# Refining a Nanobody Interface on a DUF1508 Domain Protein

The surface considered here is a patch of strands and loops on a DUF1508 domain-containing protein from Pseudomonadota. It is a mixed surface: charged and polar side chains predominate, with a few aromatic and aliphatic ones among them. The binder is a nanobody, a single antibody domain that reaches its target mainly through three loops, CDR1, CDR2 and CDR3.

Target sequence: MSSKFELFRSPKDNLFYFHLKNSKGEIILQSEGYTTKANCQNGIRSVKKNAALDKAYQTNAKHFSLKSVDNGKIIASSEKYASEELAQKGMAAVKKNAPNAESIDLTVRKRTVKNK

Starting nanobody sequence: QVQLVESGGGLVQAGGSLRLSCAASGRTDILSAMGWFRQAQGKEREFVATILLRFGVTYYTNSVKGRFTISRDDATNTVYLQMNSLKPEDTAIYYCAALEKGKFANIKKESDYNYWGQGTQVTVSS

Predicted starting complex, target first:
């Protein structure tokens, strides 16, 4: 499987979130919550824009986060890795895979088409 | 709403340690982050450290990296700032601050934070 973004809505707080998953289905980047789907989709686009830029990354030992170089706002963060080496590998995976990853909207379900 | 109450400030000699606490109460389920800012006399309030509550990811200003550790206790809605190897330059009023969920935030920008504590004085003597 290729890397992919998944956009979903959490039932706990009704906010929109995204994950970037690698080819094994492991989460390598995860967002904070957004009040609108549009802002969450903008977050995904911002990851794609910034992921190749070294200066967009902020590392803290076994974590990293990705920020917009335009305004400094945090777009998404990694989980805590078991080691700094694993965090560096996770960051390299984001750099490599995020720009071209497909986006899947998990909030869209098959529906009966209405007469309109 | 959310109330934030700091504790743990005081006077300590250079090289010493202090642990600040910030207890959150009220609608804490709406918070996405909690952190610390500080204001030295005659200076603007500056970012110190923040923890993202959903994933536990931490951020620090450069001057405190390796010396300060932010952590949380989910059971008590309390965030801690462990301050080691304190320097006179760390002398300031330390404020707890929190972000609401729902929008992009620059975690280093004080104007993006929605809730503030009253502040606790930390004084580091030489």
């Amino acid at each position: 499987m290729s890397s992919k973004f998944e956009l979903f809505r959490s039932p706990k707080d009704n906010l929109f979130y995204f994950h970037l998953k690698n080819s094994k289905g492991e989460i390598i980047l995860q967002s904070e919550g957004y009040t609108t789907k549009a802002n969450c989709q903008n977050g995904i686009r911002s990851v794609k824009k910034n992921a190749a830029l070294d200066k967009a990354y902020q590392t803290n030992a076994k974590h990293f986060s990705l920020k917009s170089v335009d305004n400094g706002k945090i777009i998404a963060s990694s989980e805590k890795y078991a080691s700094e080496e694993l965090a560096q590998k996770g960051m390299a995976a984001v750099k490599k895979n995020a720009p071209n990853a497909e986006s899947i909207d998990l909030t869209v379900r098959k529906r009966t088409v209405k007469n309109k | 709403q959310v109330q934030l109450v700091e504790s743990g400030g005081g006077l300590v000699q250079a090289g010493g340690s202090l642990r600040l606490s910030c207890a959150a109460s009220g609608r804490t389920d709406i918070l996405s982050a909690m952190g610390w800012f500080r204001q030295a006399q005659g200076k603007e309030r500056e970012f110190v450290a923040t923890i993202l509550l959903r994933f536990g990811v931490t951020y620090y200003t450069n001057s405190v990296k390796g010396r300060f550790t932010i952590s949380r206790d989910d059971a008590t809605n309390t965030v801690y700032l462990q301050m080691n190897s304190l320097k006179p330059e760390d002398t300031a009023i330390y404020y707890c601050a929190a972000l609401e969920k729902g929008k992009f935030a620059n975690i280093k920008k004080e104007s993006d934070y929605n809730y503030w504590g009253q502040g606790t004085q930390v004084t580091v003597s030489s």

Residues are numbered sequentially along each chain shown, not by an antibody numbering scheme. On the target, the strands contribute L15, Y17, Q30, Q58, T59, N60, H63, F64, S65 and S77, while the loops contribute D13, E32, G33, Y34, T35, N71, G72, K73, I74 and K80, among others. Acidic D13 and E32 invite positive charge, K73 and K80 offer long basic chains, and L15 and I74 offer small greasy footholds.

Every structure and every verdict on binding below was computed from predicted models; none was measured in the laboratory. For the starting nanobody, the modelling gave no reliable placement on the target, so its contacts cannot be described. It serves as the first reference.

## 1. L52V, V57T and Y59H

The first variant carried three CDR2 substitutions: L52V, V57T and Y59H. Together they are predicted to be deleterious, so the reference stayed as it was. L52V shortens an aliphatic side chain, V57T exchanges a methyl group for a hydroxyl, and Y59H replaces a phenol with a smaller imidazole ring. Neither the reference nor the variant had a dependable pose, so no contact explains the drop, and the three effects cannot be separated.

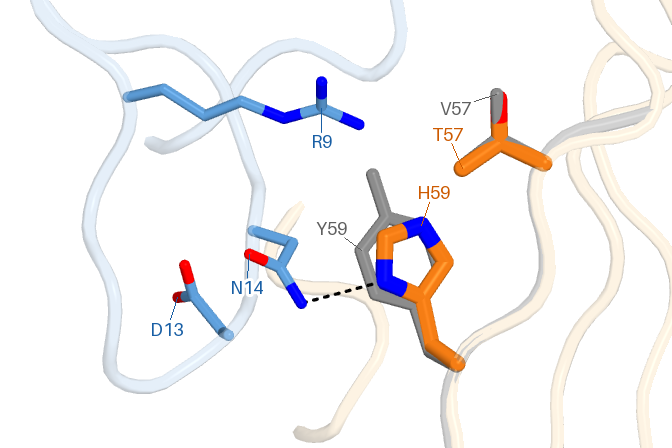
Close-up of Y59H and V57T with the old binder laid onto the new pose, showing old side chains in gray, new ones in orange, and target residues R9, D13 and N14 in blue. These views use one predicted model apiece and draw its polar contacts as dashes; the text goes by what most predictions agree on, which may be fewer bonds.

## 2. L52R, R54F and F104H

The next variant combined L52R and R54F in CDR2 with F104H in CDR3. Predicted binding was reduced relative to the same starting reference, and none of the three was kept. The set moves a positive charge from position 54 to position 52, puts an aromatic ring at 54, and replaces the phenylalanine at 104 with a more polar ring. With no trustworthy placement before or after, the contacts offer no reason for the result.

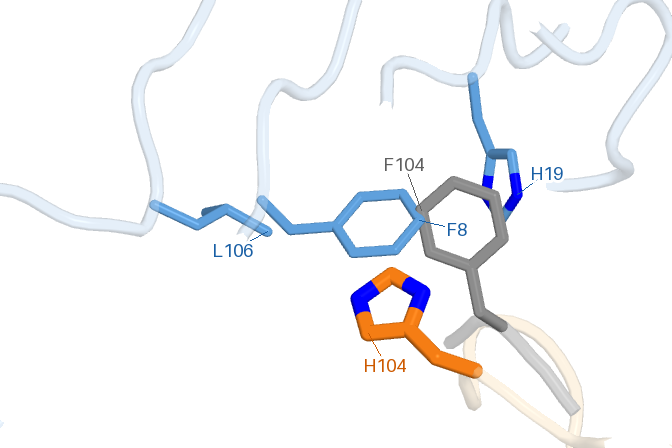
Close-up of F104H with the old binder laid onto the new pose, with target residues F8, H19 and L106.

## 3. V57L

This variant made a single CDR2 substitution, V57L. It is predicted to bind far more tightly than the starting nanobody, and it became the new reference. V57 had no contacts that could be assigned. In the variant the modelled complex settled into a confident pose, with L57 resting against H63 and K80 of the target. Leucine is larger than valine and just as hydrophobic, so it may cover the ring of H63 and the aliphatic part of K80 more fully.

The new reference also revealed the rest of the interface, against which later substitutions can be read.

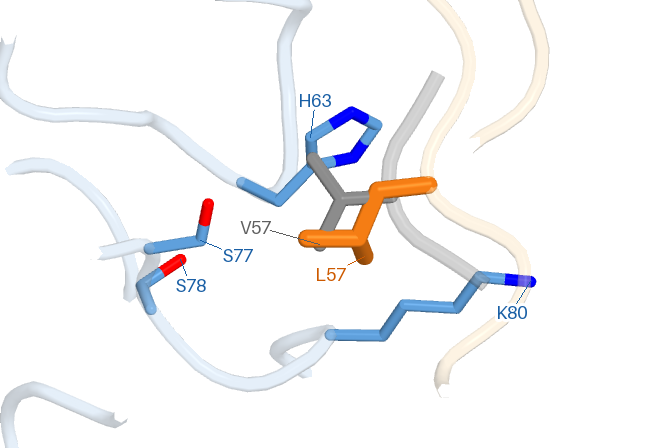
Close-up of V57L with target residues H63, S77, S78 and K80.

## 4. F55L, K101Y and F104W

Three substitutions were made on the V57L reference: F55L in CDR2, and K101Y and F104W in CDR3. The combination is predicted to be strongly deleterious, and the reference was retained. In that reference, F55 lay against Q30, K101 formed a salt bridge with D13 while its chain covered L15, and F104 sat among Y34, G43, K73 and I75. The variant had no confident pose, so its new contacts are unknown. Losing the positive charge opposite D13 is a plausible contributor, since tyrosine cannot form that salt bridge, but the trial does not isolate it.

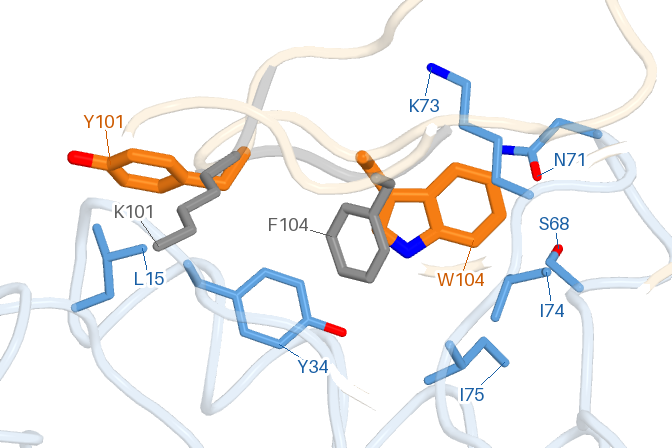
Close-up of F104W and K101Y with the variant laid onto the earlier design's pose, with target residues L15, Y34, S68, N71, K73, I74 and I75.

## 5. F55S, K103R and D112N

Another three-part variant of the V57L reference paired F55S in CDR2 with K103R and D112N in CDR3. Predicted binding was greatly reduced, and the reference did not change. F55 had been packed against Q30, whereas K103 only grazed G33 and D112 only grazed K73. Serine is much smaller than phenylalanine and polar, so F55S probably gave up most of the cover over Q30. K103R preserves positive charge and D112N removes a negative one. The variant's pose was unreliable, and the share owed to each substitution remains open.

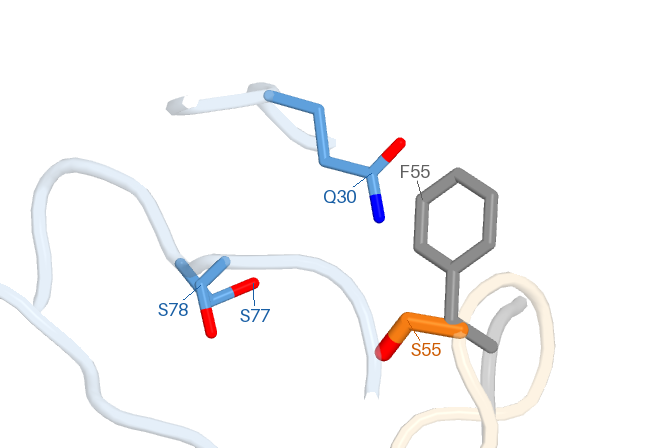
Close-up of F55S with target residues Q30, S77 and S78.

## 6. A105F

Here one CDR3 residue of the V57L reference was altered: A105F. The substitution is predicted to be severely harmful in this setting, so A105 stayed. In the reference, the backbone of A105 hydrogen-bonded to the backbone of I74 on the target, an interaction that does not depend on the side chain's chemistry. Phenylalanine is far bulkier than alanine, and it may not have fitted beside I74 with the neighboring loops as they were. The variant had no dependable pose, so this remains a guess.

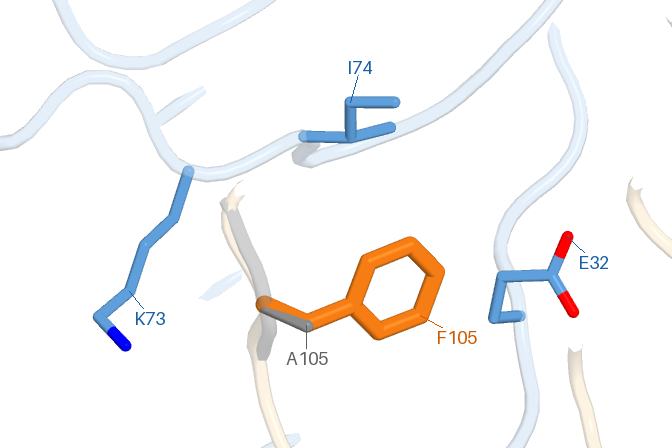
Close-up of A105F with target residues E32, K73 and I74.

## 7. S32T

In CDR1, the V57L reference received the single substitution S32T. The variant is predicted to bind far more weakly, and S32 was kept. The binder's S32 made only marginal contact with the target's E32. Threonine keeps the hydroxyl and adds one methyl group, a modest change for so large a predicted loss. The variant's placement was not reliable, and the earlier contacts do not account for the result.

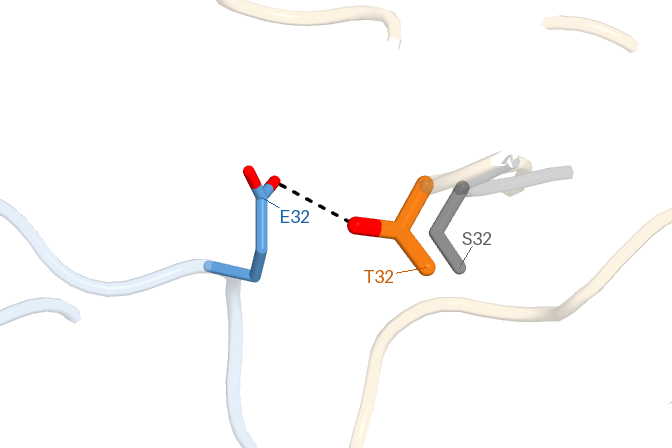
Close-up of S32T with target residue E32.

## 8. T58V

The substitution T58V, in CDR2, was tested alone on the V57L reference. It is predicted to be deleterious, and the reference kept its threonine. T58 held the target in two ways: its backbone hydrogen-bonded to N60 and H63, and its side chain hydrogen-bonded to N60. V58 preserved the backbone bonds but lost the side-chain one, as expected, because valine has a similar shape but no hydroxyl. The neighboring Y59 also lost its hydrogen bond to the backbone of S65. Near N60, a polar side chain therefore appears to be worth more than a greasy one of similar size.

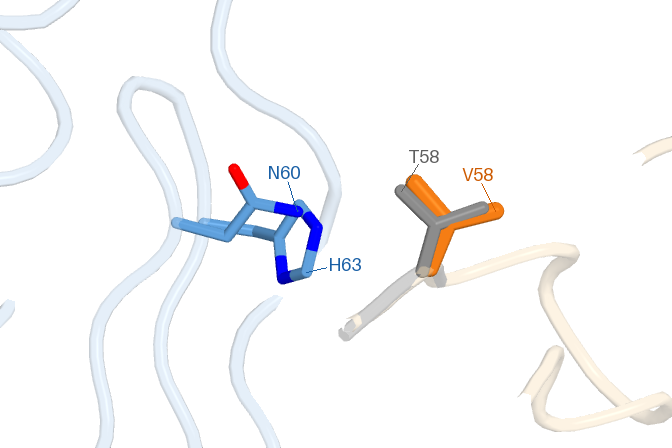
Close-up of T58V with target residues N60 and H63.

## 9. T58V, K101Q and A105S

T58V was then combined with two CDR3 substitutions, K101Q and A105S, on the same V57L reference. Predicted binding fell sharply, and all three were set aside. The nanobody adopted a different pose. V58 no longer held any steady contact, Q101 had left D13 and L15 and only skimmed E79, and S105 lay loosely near G25, E26 and I27 instead of bonding to I74. Glutamine is neutral, so it could not replace lysine's salt bridge with D13. That loss may have helped to destabilize the original arrangement, although the three changes cannot be disentangled.

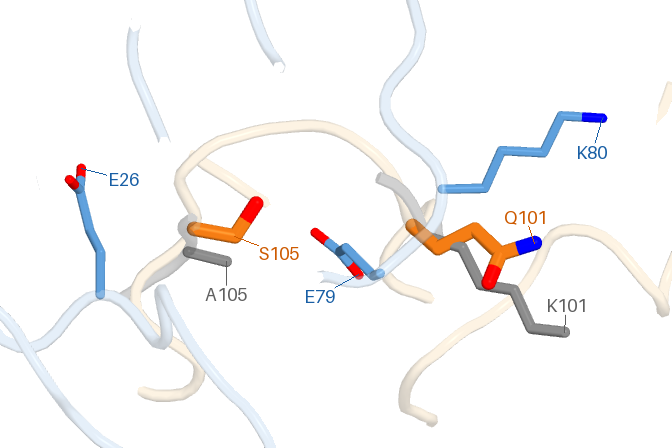
Close-up of A105S and K101Q with the old binder laid onto the new pose, with target residues E26, E79 and K80.

## 10. I30S, F55L and A105F

This variant joined I30S in CDR1, F55L in CDR2 and A105F in CDR3, again on the V57L reference. The trio is predicted to be highly beneficial, and all three substitutions were carried into a new reference. Position 30 had no steady target contact before or after. L55 still covered Q30, as F55 had. F105 kept the backbone bond to I74 and added contact with E32. Elsewhere, L52 came to rest on I74 and Y59 gained packing against T59 and S65, while F104 lost its contact with I75.

A105F had been severely harmful alone, so its value here depends on its companions. The smaller leucine at 55 may have given the loops room to adjust, but no variant isolates that effect.

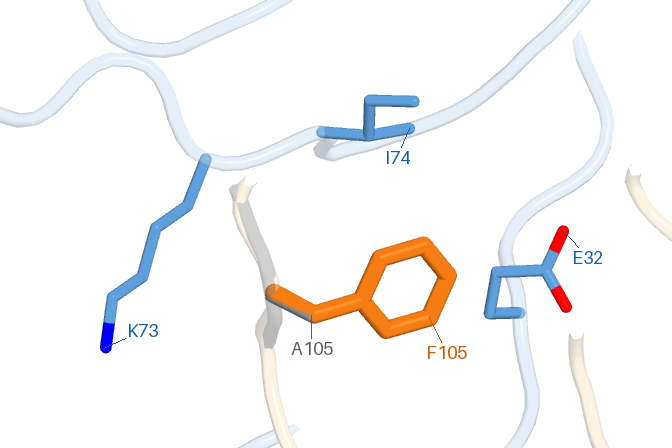
Close-up of A105F with target residues E32, K73 and I74.

## 11. L55N, G102D and I107F

On the updated reference, L55N in CDR2 was combined with G102D and I107F in CDR3. The set is predicted to be strongly harmful, and the reference was left intact. L55 had covered Q30, the backbone of G102 had bonded to the backbones of G33 and T35, and I107 had packed on I74. Aspartate gives position 102 a charged side chain where glycine had none, which may disturb the close backbone pairing. No confident pose emerged, and any of the three substitutions could be responsible.

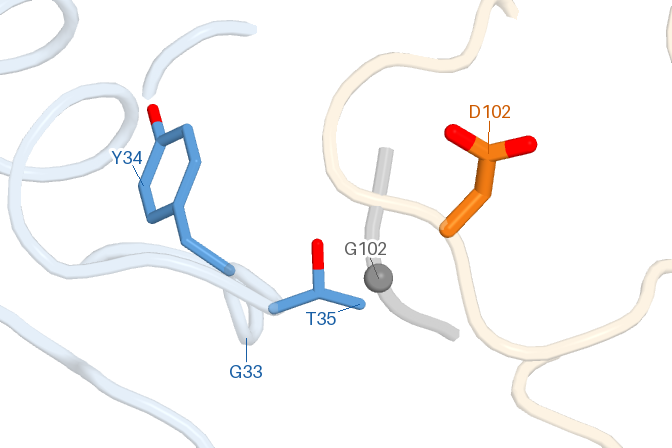
Close-up of G102D with target residues G33, Y34 and T35.

## 12. S32T

S32T was revisited alone, now on the reference containing S30, L55, L57 and F105. Predicted binding was again much weaker, and S32 remained. This time the pose was clear. T32 hydrogen-bonded to the target's E32, where S32 had only brushed it, and the binder's R54 gained a salt bridge with the same glutamate. Against those gains, L52 lost its packing on I74, and Y59 lost both its contact with T59 and its hydrogen bond to the backbone of S65. The losses across CDR2 may outweigh the new polar contacts, though the contacts alone do not settle the size of the drop.

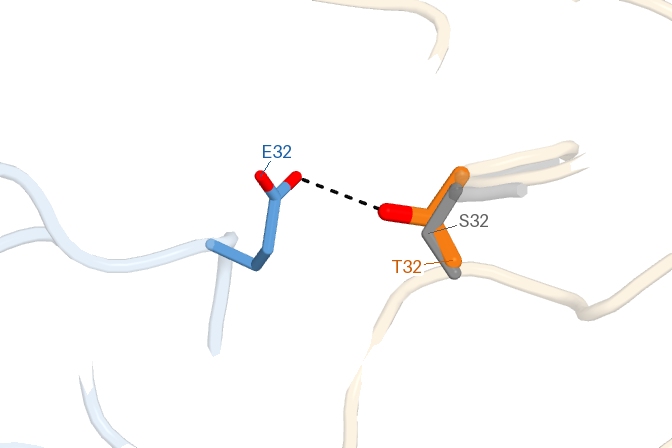
Close-up of S32T with target residue E32.

## 13. S32T, L99V and F104P

The same CDR1 substitution, S32T, was next accompanied by L99V and F104P in CDR3. This combination is predicted to be beneficial relative to the reference, and all three changes were carried forward. T32 again hydrogen-bonded to E32, and R54 again formed its salt bridge there. Position 99 had no steady target contact in either form. P104 still packed on Y34 and K73 but gave up G43, and F105 lost its contact with E32.

Since S32T alone was harmful, L99V, F104P or both must have changed its effect. Proline is more rigid than phenylalanine and might steady the CDR3 loop, but that is conjecture.

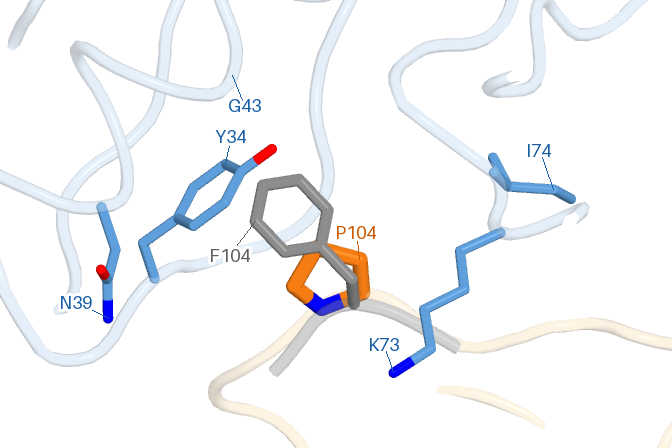
Close-up of F104P with target residues Y34, N39, G43, K73 and I74.

## 14. Y59L

A single CDR2 substitution, Y59L, was made on the latest reference. It is predicted to be essentially neutral, and the reference kept Y59. The tyrosine had packed on Q58, T59, N60, H63 and S65, with side-chain hydrogen bonds to both the side chain and the backbone of S65. L59 touched only Q58, and the backbone bond from T58 to H63 disappeared. In return, L55 reached S77 and L57 reached S65. These new hydrophobic contacts may have offset the lost polar ones.

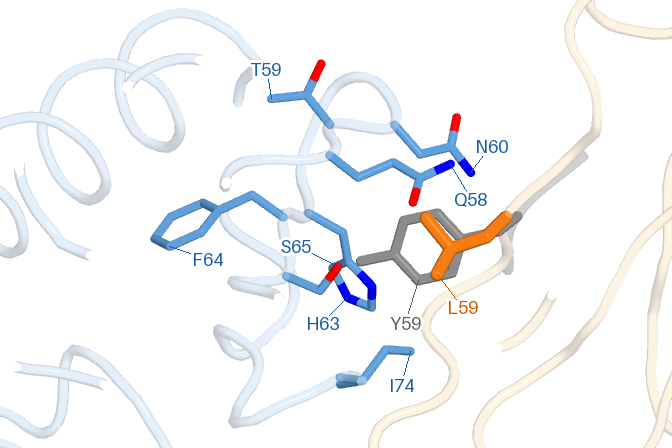
Close-up of Y59L with target residues Q58, T59, N60, H63, F64, S65 and I74.

## 15. N106L

The CDR3 substitution N106L was made alone on the same reference. It is predicted to be severely deleterious, and N106 was retained. N106 had hydrogen-bonded to the backbone of N71 while packing on G72 and K73. L106 kept the packing but, lacking a polar group, lost the hydrogen bond. Other contacts went too: the salt bridge from R54 to E32, the side-chain bond from T58 to N60, and the bond from Y59 to the backbone of S65. Filling the space was evidently not enough here; the amide seems to matter.

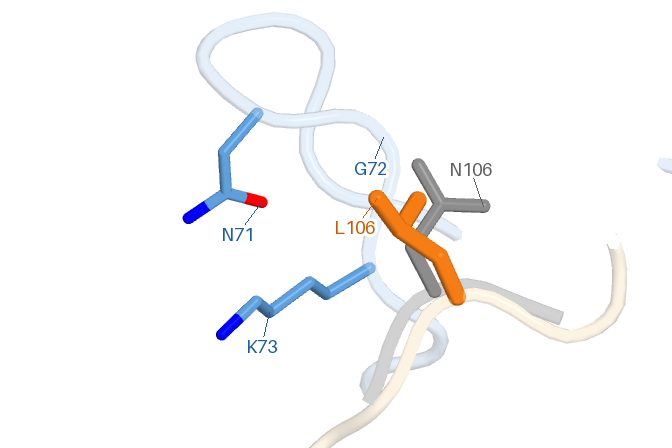
Close-up of N106L with target residues N71, G72 and K73.

## The final design

The best-ranked design is the reference from the thirteenth variant, which joins V57L, I30S, F55L, A105F, S32T, L99V and F104P. It is predicted to bind far more tightly than the starting nanobody, through a confidently modelled interface.

Final nanobody sequence: QVQLVESGGGLVQAGGSLRLSCAASGRTDSLTAMGWFRQAQGKEREFVATILLRLGLTYYTNSVKGRFTISRDDATNTVYLQMNSLKPEDTAIYYCAAVEKGKPFNIKKESDYNYWGQGTQVTVSS

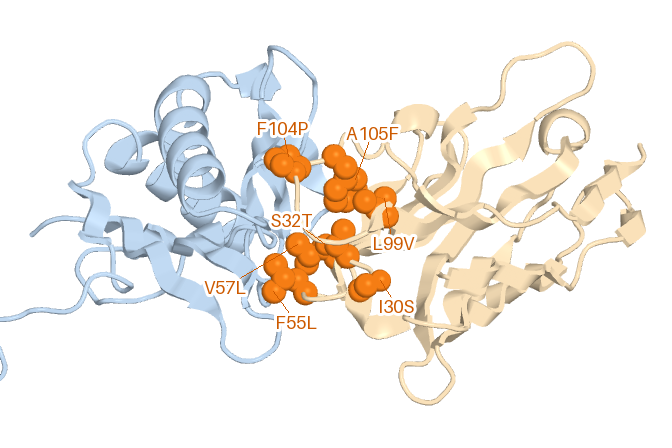
The whole final complex, with the target in pale blue, the binder in pale orange, and the side chains that differ from the start as orange spheres.

## What this target wants from a binder

The predictions favor a CDR2 that combines greasy and polar side chains. Position 57 suits leucine, which covers H63 and K80. Position 58 wants a threonine whose hydroxyl reaches N60; valine was worse even with the backbone bonds intact. Position 55 favors a hydrophobic residue over Q30, and leucine serves in the final design, although the poor results with serine and asparagine came in combinations. Position 59 is more forgiving, since leucine matched tyrosine. R54 meets Q30 and E32, but gaining its salt bridge did not by itself secure better predicted binding.

In CDR3, N106 is the clearest polar requirement, through its bond to the backbone of N71. A lysine at 101 suits D13 and L15, and a glycine at 102 suits the backbone pairing with G33 and T35; both preferences are reasonable but tested only alongside other changes.

Finally, context matters. F105 and T32 each looked harmful alone yet belong to the best design, so neither is a safe substitution to transplant by itself. What the predictions advise against is trading a hydrogen-bonding side chain for a greasy one at 58 or 106, and judging a substitution only by the contacts it gains.